The starting design is a helical minibinder of 93 residues that lies against a WbuC-family cupin fold metalloprotein from Bacteroidales. All the structures and outcomes described here are computed, and none has been measured.

The target sequence: MFSVFKGVDTKFAGREVVIDEALLDRVQKLAHESPRLRMNYDLRNTEEDQSQRMLNVMLPGTRTAIHKHNMSSETIMLLRGKMDTVLYNDDGSEKERIHMGGDSGVIGVNIPTGQWHTFEVYELAIIFMAQDGPWSPLSKENMLKASY

The starting binder: MTREEYIEEMIKIAEEFFEAGPEEYEELIYELLELMEELIDLEEKNGKKKENFEELARIYDSFDYNFDEVPFGDEKKLKKVMRFVKKELKELR

Predicted starting complex, target first:
Amino acid sequence: MFSVFKGVDTKFAGREVVIDEALLDRVQKLAHESPRLRMNYDLRNTEEDQSQRMLNVMLPGTRTAIHKHNMSSETIMLLRGKMDTVLYNDDGSEKERIHMGGDSGVIGVNIPTGQWHTFEVYELAIIFMAQDGPWSPLSKENMLKASY
Amino acid sequence: MTREEYIEEMIKIAEEFFEAGPEEYEELIYELLELMEELIDLEEKNGKKKENFEELARIYDSFDYNFDEVPFGDEKKLKKVMRFVKKELKELR
């Protein structure tokens, strides 16, 4: 999903330090208005930050390819909803399925560099996501198999 | 259109992006996605083996993922993504 910059660009917002229910409600509303059923809210101070940090809202039905990051690890924390983080082996077989939210007791996952993964959303989910290092694009080699 | 014609049109759109203004970015991105989808669908309908269109489908997935993470106001990242996908499309020629 492409993020349209309406209220989600925090690069020059100064001291926006509170992540509260009102902020989550606002980003959730923007996701419902998005044709891709997703929305992120950039928490970086500038484009030059040496990490990626964002809130990400995903509705059921969002498409997420099985991917990996070559140079970064990723931590996600589930703030609302229900979803699975699904890890895959190099051969495309499922390695582990981590149920998150609801009665699971799981509130976050830490995904190491090079780990194939995707997310499956069952109820509108809001996550906090952090990746180390500056942003760089993924290539076709960072996709385990075509999802299209 | 033929496979080669589709790929040339995709590259043309990617090149147009670098001469476009911010108001045109979203349209060009979606047009490129749609051309990739059309070619993949066409090859599948024509009975091509999955191996024949798998590389394009993975290019599609990475392109889609990268733009999903980049705000349309971040021109630097958008151009980096577009430069990257153009390179991958040229390798398909």
């Amino acid at each position: 999903m492409f993020s349209v910059f309406k209220g989600v660009d925090t690069k020059f917002a100064g001291r926006e330090v509170v992540i509260d229910e009102a902020l989550l409600d606002r980003v959730q509303k923007l996701a419902h208005e998005s044709p891709r059923l997703r929305m992120n809210y950039d928490l970086r101070n500038t484009e030059e930050d040496q990490s990626q940090r964002m809130l990400n809202v995903m509705l059921p039905g969002t498409r997420t390819a099985i991917h990996k990051h070559n140079m970064s690890s990723e931590t996600i924390m589930l703030l609302r909803g229900k979803m699975d983080t699904v890890l895959y082996n190099d051969d495309g077989s499922e390695k582990e399925r981590i149920h998150m939210g609801g009665d699971s007791g799981v509130i976050g996952v830490n995904i190491p560099t090079g780990q194939w993964h995707t997310f499956e959303v069952y109820e509108l989910a809001i996550i906090f996501m952090a990746q180390d290092g500056p942003w760089s694009p993924l290539s076709k080699e960072n996709m385990l198999k075509a999802s299209y | 259109m033929t496979r080669e014609e589709y790929i040339e049109e995709m590259i043309k759109i990617a090149e147009e992006f670098f001469e476009a203004g911010p108001e045109e970015y979203e349209e060009l991105i979606y047009e490129l996605l749609e051309l990739m989808e059309e070619l993949i669908d066409l090859e599948e309908k024509n009975g091509k083996k999955k191996e024949n269109f798998e590389e394009l489908a993975r290019i599609y997935d990475s392109f889609d993922y990268n733009f999903d993470e980049v705000p349309f106001g971040d021109e630097k990242k958008l151009k980096k993504v577009m430069r990257f996908v153009k390179k991958e499309l040229k390798e398909l020629r």

Binder helix 3 makes most of the contacts, running along the target's C-terminal stretch from Trp135 to Tyr148 and offering acidic side chains to the target's Arg36 and Arg38. The following loop and helix 4 gather around target Trp135 and Pro137, while helix 2 reaches target Tyr148. Every swap is made in the binder, on the running best, which for now is this design.

The first candidate combines Glu37Trp, Asp61Ser, Tyr65Phe and Val70Ile. Glu37 rests on target Tyr148 and Val70 on target Trp135. Asp61 hydrogen-bonds to target Ser147, and Tyr65 sits among the target's His67, His69, Leu138 and Met143. Per the model, the combination probably impairs recognition severely. No reliable placement of the binder emerges, so the damage cannot be traced to any one swap.

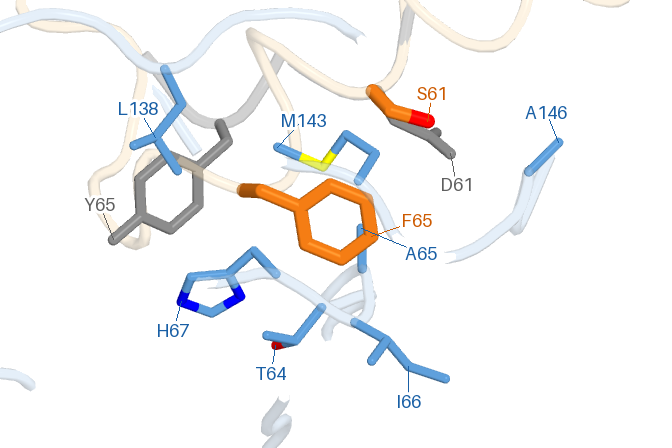
Tyr65Phe and Asp61Ser overlaid on the earlier pose, with old side chains gray, new ones orange, and target residues, including His67, Leu138 and Met143, blue. Here and below, any dashes link polar atoms that lie close in one sampled model; the description keeps to bonds found in a majority of the models.

Leu33Lys changes a helix 2 residue with no persistent target contact. The predicted effect on binding is neutral, and the starting design stays. The lysine finds no partner either, and the contacts gained and lost elsewhere, mostly along helix 3, seem to cancel.

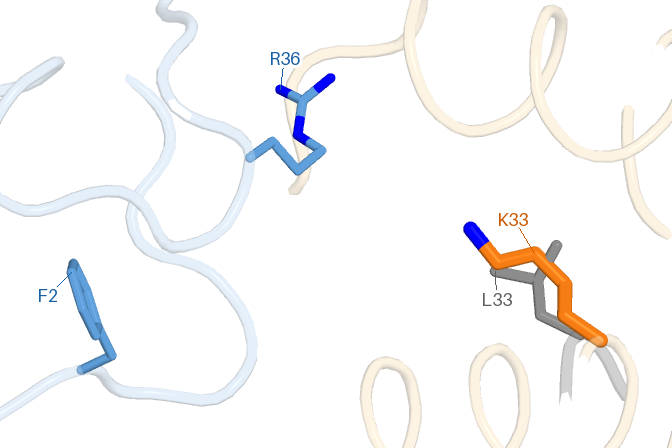
Leu33Lys, with target Phe2 and Arg36.

Phe67Gln replaces a helix 3 aromatic that likewise has no steady contact with the target. Judged against the running best, this candidate's modelled hold is far looser, and it has no dependable pose. The interface does not explain this. Possibly the ring supports the binder's own hydrophobic packing, which a polar amide would do poorly.

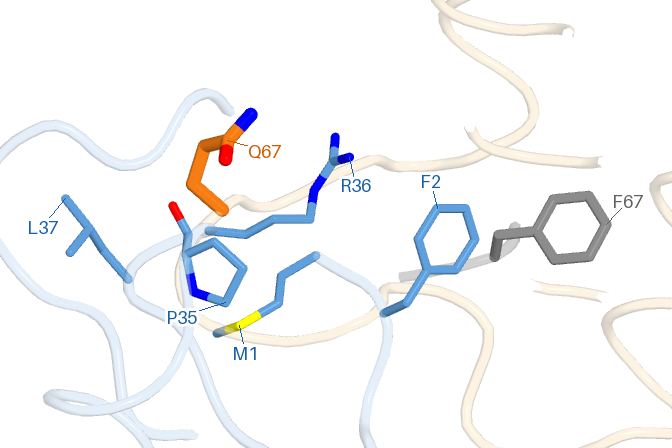
Phe67Gln overlaid on the earlier pose, with target Met1, Phe2 and Arg36.

Glu88Leu removes a helix 4 carboxylate that hydrogen-bonds to the backbone of target Lys140 but also lies near the like charge of target Glu141. Under this swap, predicted affinity goes down. Leucine makes no lasting contact, which suggests that the hydrogen bond is worth more than relief from the repulsion.

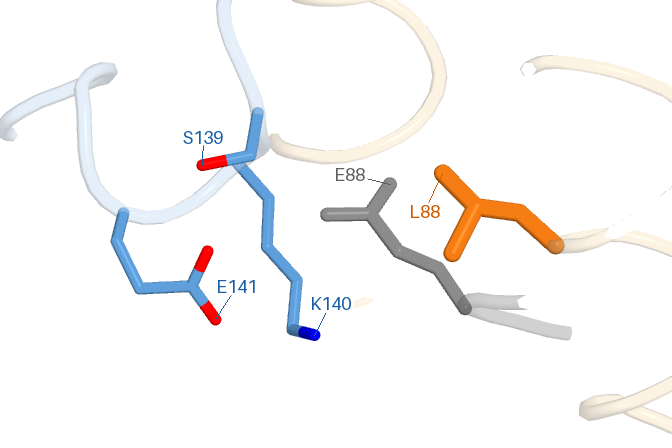
Glu88Leu, with target Ser139, Lys140 and Glu141.

Glu26Asp shortens a helix 2 side chain that has no regular partner on the target. The model indicates that it probably enhances recognition, and it becomes the running best. Asp26 hydrogen-bonds to the backbone of target Met1 and Phe2. The charge is unchanged, so the likely gain is geometric: a shorter, less flexible arm holds the carboxylate where the target's N-terminus can meet it.

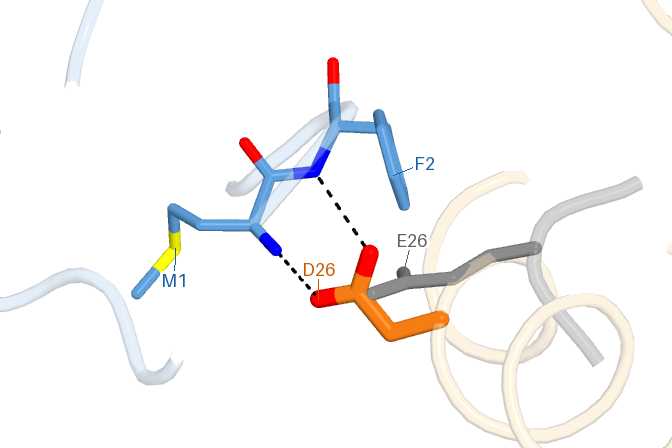
Glu26Asp, with target Met1 and Phe2.

Asp74Gln neutralizes a loop residue that now forms a salt bridge with target Lys11 while sitting close to target Asp42. Its computed effect on binding is negative. The binder adopts a different pose, with Gln74 against target Trp135 and Pro137. The charge may help position the loop despite its acidic neighbor.

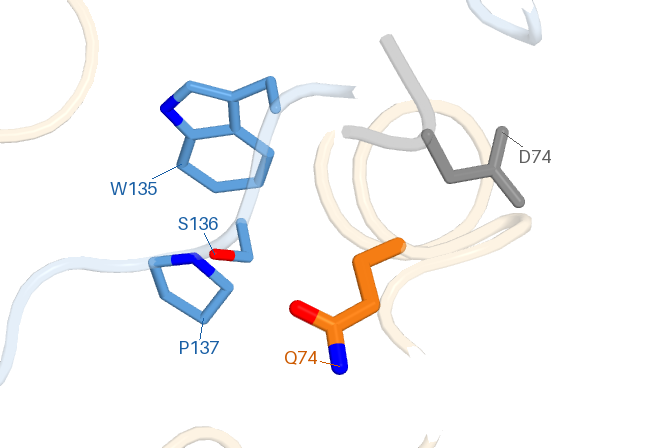
Asp74Gln, with the earlier binder superimposed and target Trp135, Ser136 and Pro137 drawn.

Asp26Ala, Ile29Trp, Glu55His and Asp64Glu come together. Asp26 holds the target's N-terminal backbone, Ile29 touches target Phe2, Glu55 lies against target Lys140, and Asp64 pairs with target Arg36. The predicted hold is much looser than that of the running best. Ala26 touches target Phe5, Trp29 has no steady contact, His55 stays on target Lys140, and Glu64 switches to target Arg63. Losing the aspartate's hydrogen bonds plausibly contributes, though no swap is isolated here.

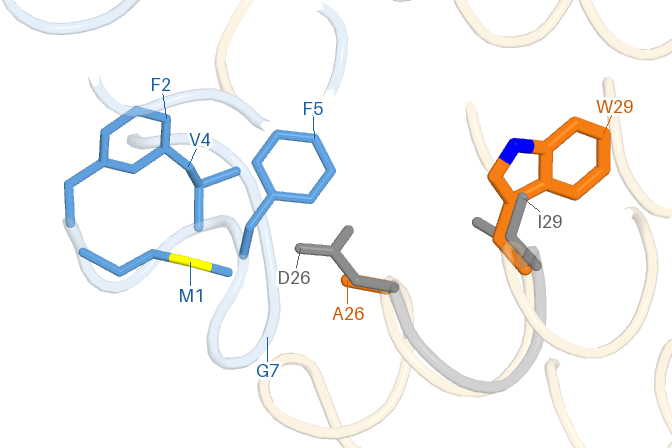
Asp26Ala and Ile29Trp, with target Met1, Phe2 and Phe5.

Asn66Ser trims a helix 3 residue that leans on target Pro137 and hydrogen-bonds to the backbone of target Leu138. Modelled affinity drops sharply. Serine keeps neither contact, and the binder sits differently. Its hydroxyl probably cannot reach as far as the amide, whose backbone bond may set the register of the helix.

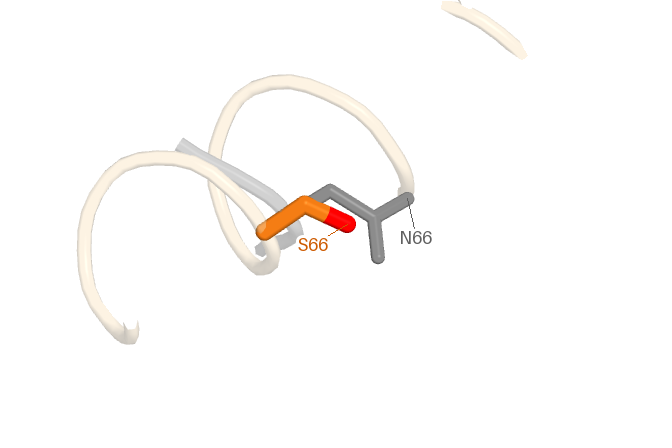
Asn66Ser, with the earlier binder superimposed and no target residue near enough to draw.

Val81Ile adds one carbon to a helix 4 side chain resting on target Trp135. According to the model, this probably impairs recognition. The pose changes and Ile81 loses the tryptophan. I suspect the space beside that ring suits valine and has little room for more.

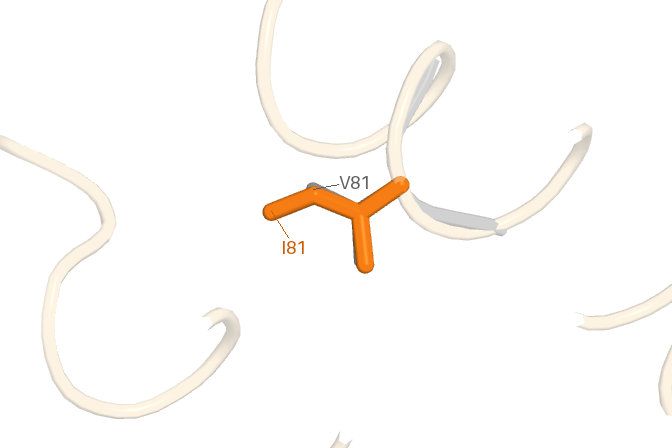
Val81Ile, with the earlier binder overlaid and no target residue within drawing range.

Lys77Arg alters another helix 4 neighbor of target Trp135, one that also lies near the positive charge of target Arg44. The predicted effect on binding is positive, and Arg77 joins Asp26 in the running best. It retains both neighbors and adds hydrogen bonds to target Gln52 and the backbone of target Asp49, Gln50 and Ser51. A guanidinium spreads its donors over a broad plane, which probably suits this cluster of acceptors better than lysine's single amine.

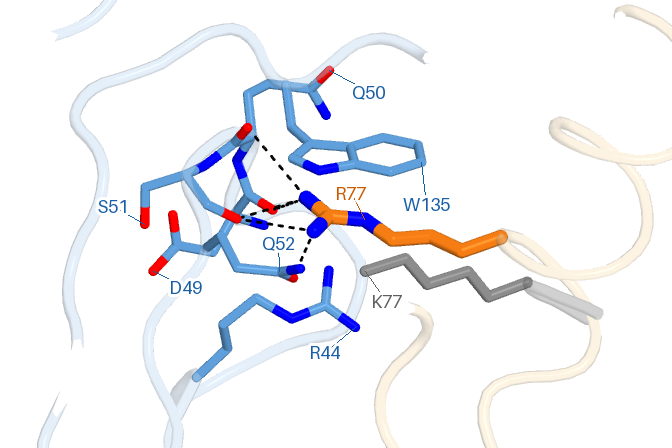
Lys77Arg, with target Arg44, Asp49 through Gln52, and Trp135.

Arg58Lys makes the opposite exchange in helix 3, where the arginine bonds to the backbone of target Lys140 and lies along target Met143 and Lys145. Against the running best, the computed hold is far looser. Lys58 has no stable contact in what is now a different pose. In this background, the arginine's backbone bond may help keep the helix seated.

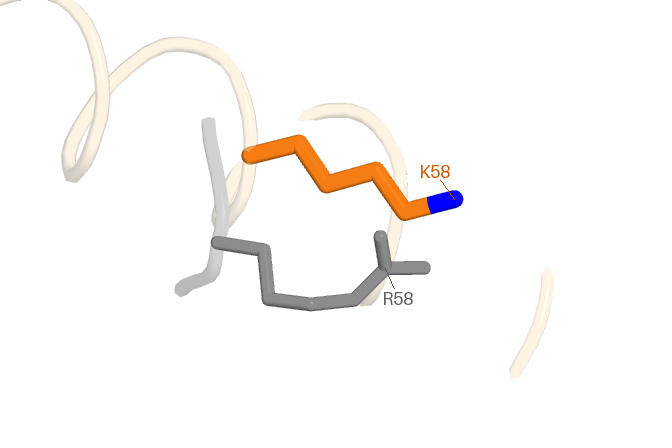
Arg58Lys, with the earlier binder superimposed and no target residue close enough to show.

The next candidate carries Asp61Asn, Phe67Tyr, Leu78Ile and Phe84Trp. Asp61 touches target Ala65 and Met143 and bonds to target Ser147. Phe67 now rests on target Phe2, which Leu78 grazes, and Phe84 covers target Pro137 and Ser139. Predicted affinity falls steeply. Asn61 keeps the packing without the hydrogen bond, Tyr67 moves to target Arg36, Ile78 meets target Phe5, and Trp84 only skims the surface. Disturbing two seated phenylalanines could be the cost, but the four effects cannot be separated.

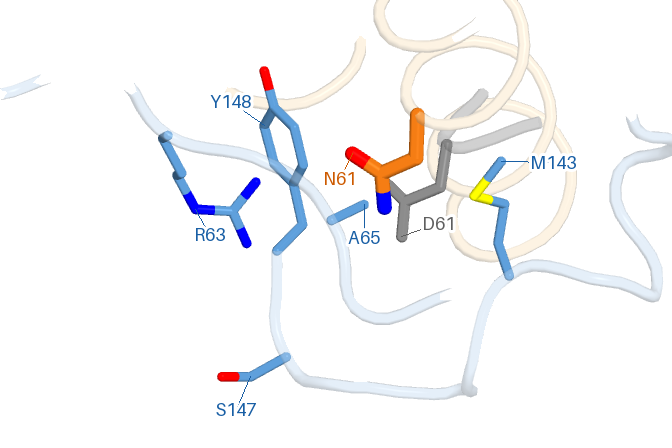
Asp61Asn, with target Ala65, Met143 and Ser147.

Ala57Gly, Arg58Lys, Asp61Leu and Glu69Asn all fall in helix 3. Ala57 has no steady partner, Arg58 and Asp61 both touch target Met143 and make the hydrogen bonds just described, and Glu69 has a salt bridge to target Arg38 and a backbone bond to target Gln52. Per the model, the set probably enhances recognition, and all four swaps enter the running best.

Leu61 nestles against the target's Ala65, Met143, Ala146, Ser147 and Tyr148, and Lys58 lies along its Lys140, Met143, Lys145 and Ala146. Gly57 and Asn69 make only glancing contacts. Broader nonpolar packing by leucine is an attractive explanation, although no candidate tests it alone. Arg58Lys fares badly by itself, so its effect evidently depends on the swaps around it.

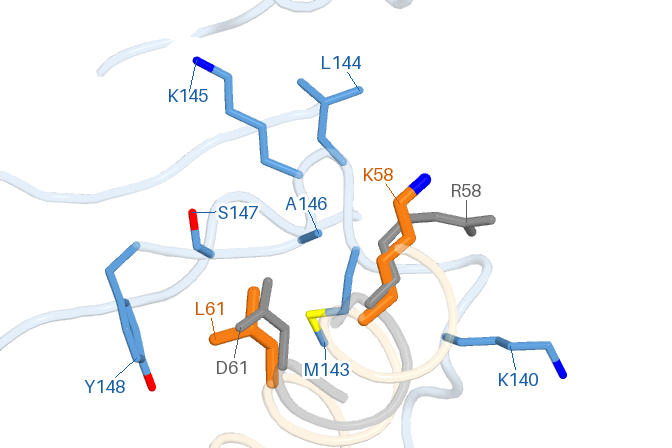
Asp61Leu and Arg58Lys, with target Lys140 and Met143 through Tyr148.

Glu23Met, Asp26Ser, Leu61Asn and Lys80Thr follow as a group. Glu23 has no regular contact, Asp26 bonds to the backbone of target Phe2 and Ser3, Leu61 sits against the target's tail, and Lys80 touches target Trp135. The modelled effect on binding is strongly negative. In a different pose, Met23 meets target Met54, Asn56 and Met129, Ser26 bonds to target Leu138, and Asn61 and Thr80 are disengaged. Weakening the contacts with both ends of the target chain at once is a likely cause.

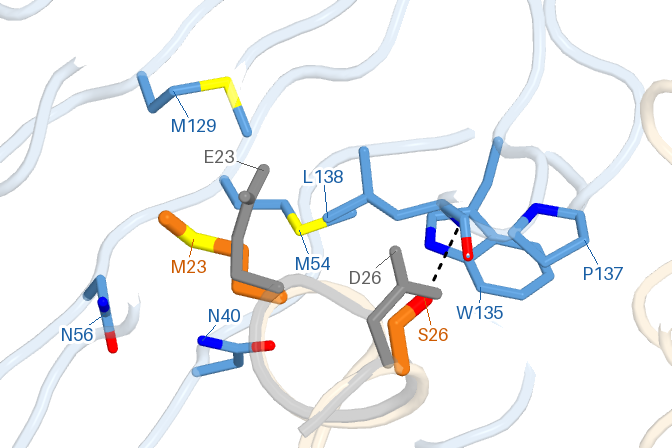
Asp26Ser and Glu23Met, with the earlier binder superimposed and target Met54, Asn56, Met129 and Leu138 drawn.

Glu55Trp replaces a helix 3 glutamate that lies against target Lys140 and forms a salt bridge with it. The candidate's predicted hold is looser than that of the running best. Tryptophan still touches the lysine but cannot complement its charge. Binder Glu88 takes up a salt bridge there, apparently without making up for this and other lost contacts.

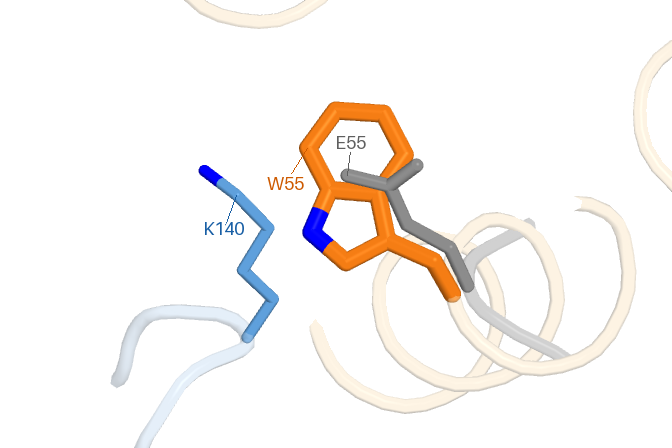
Glu55Trp, with target Lys140.

Another candidate joins Glu23Trp, Glu54Pro, Glu55Ile and Glu75Lys. Glu23 is unpartnered, Glu54 rests on target Ala146, Glu55 pairs with target Lys140, and Glu75 brushes target Val4. Computed affinity goes down a long way. Of the new residues only Ile55 touches the target, and lightly, while the pose shifts and Asp26 loses its N-terminal hydrogen bonds. A proline in helix 3, the missing salt bridge and the large change in net charge could each contribute.

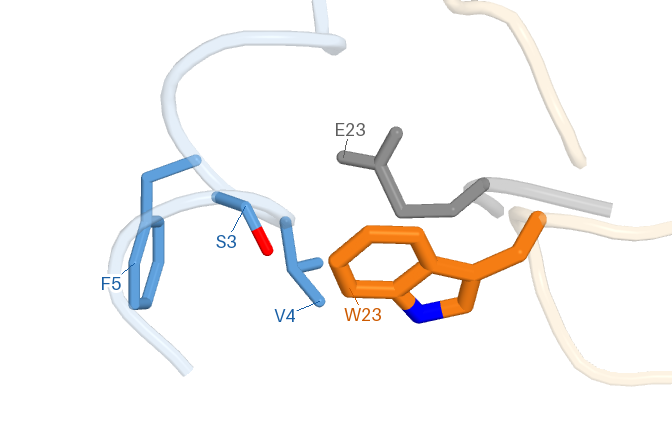
Glu23Trp, with target Ser3, Val4 and Phe5.

Lys58Glu reverses the charge of the side chain lying along target Lys140, Met143, Lys145 and Ala146. The model suggests that this probably impairs recognition. Glu58 keeps only target Lys145, bonding to its backbone, and binder Asp26 again loses its hydrogen bonds. An acid might seem natural between two lysines, but the wider packing appears to matter more.

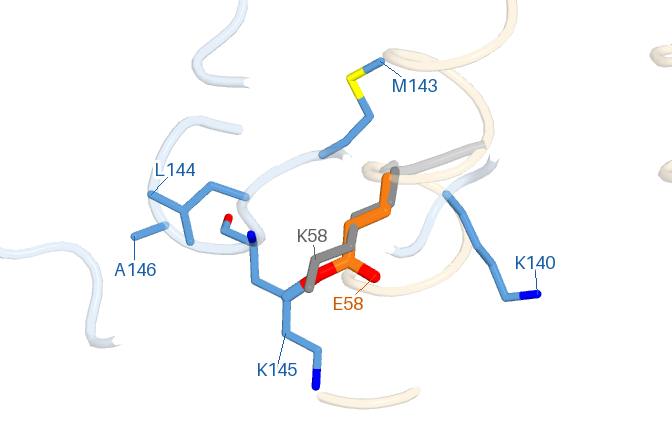
Lys58Glu, with target Lys140, Met143, Lys145 and Ala146.

Asn66Val puts a branched, nonpolar side chain where the amide touches target Pro137 and bonds to the backbone of target Leu138. The predicted effect on binding is heavily negative. Valine touches that leucine, but its side chain cannot hydrogen-bond, and the pose slides, carrying Asp26 over to target Ser34 and Pro35. Together with the serine result, this points to a need for both the reach and the polarity of asparagine.

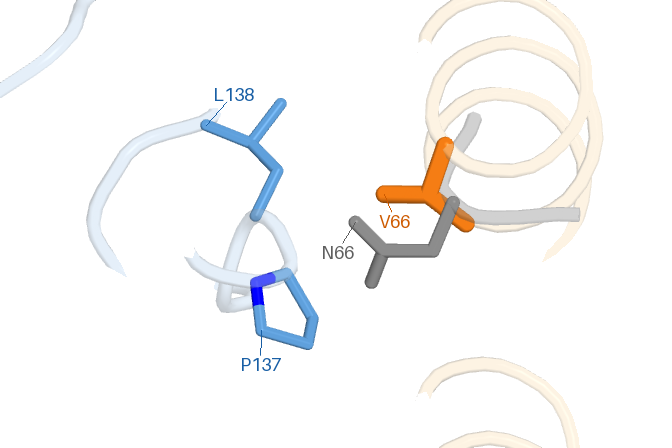
Asn66Val, with target Pro137 and Leu138.

The best design overall carries Glu26Asp, Ala57Gly, Arg58Lys, Asp61Leu, Glu69Asn and Lys77Arg. It is predicted to bind far better than the start, and its interface is modelled with confidence.

Its sequence: MTREEYIEEMIKIAEEFFEAGPEEYDELIYELLELMEELIDLEEKNGKKKENFEELGKIYLSFDYNFDNVPFGDEKRLKKVMRFVKKELKELR

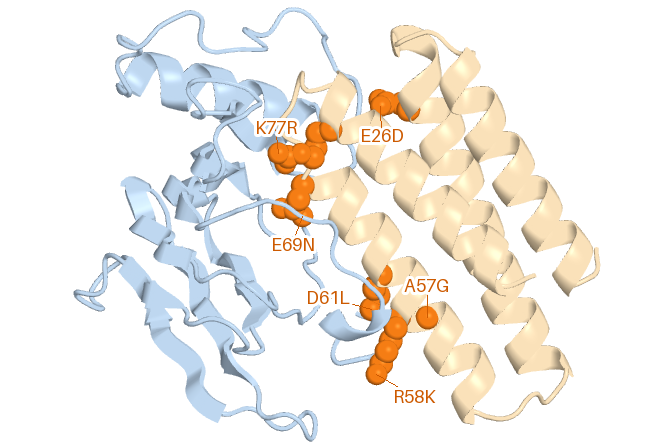
The whole final complex, with the target pale blue, the binder pale orange, and side chains that differ from the start as orange spheres.

The predictions favor a binder that engages both ends of the target chain. At the N-terminus they favor a short carboxylate at binder position 26 to bond with the backbone, while binder Ile29, Tyr30, Leu33 and Phe67 surround target Phe2. Along the C-terminal stretch they favor asparagine at 66 for the backbone of target Leu138, an acid at 55 for target Lys140, and broad packing around target Met143. Leu61 and Lys58 supply that packing, though they are supported only as a set with Gly57 and Asn69. Beside target Trp135, the preference is for a compact valine at 81 and an arginine at 77 that also reaches target Gln52. Binder aspartates at 64, 68 and 74 complement the target's Arg36, Arg38 and Arg44.

The predictions disfavor replacing the glutamates at 55 or 88 with hydrophobic side chains, neutralizing Asp74, putting an acid at 58, exchanging Phe67 for a polar amide, or giving up Asn66. Even conservative swaps can change the whole modelled pose, so each is best judged with its neighbors in place.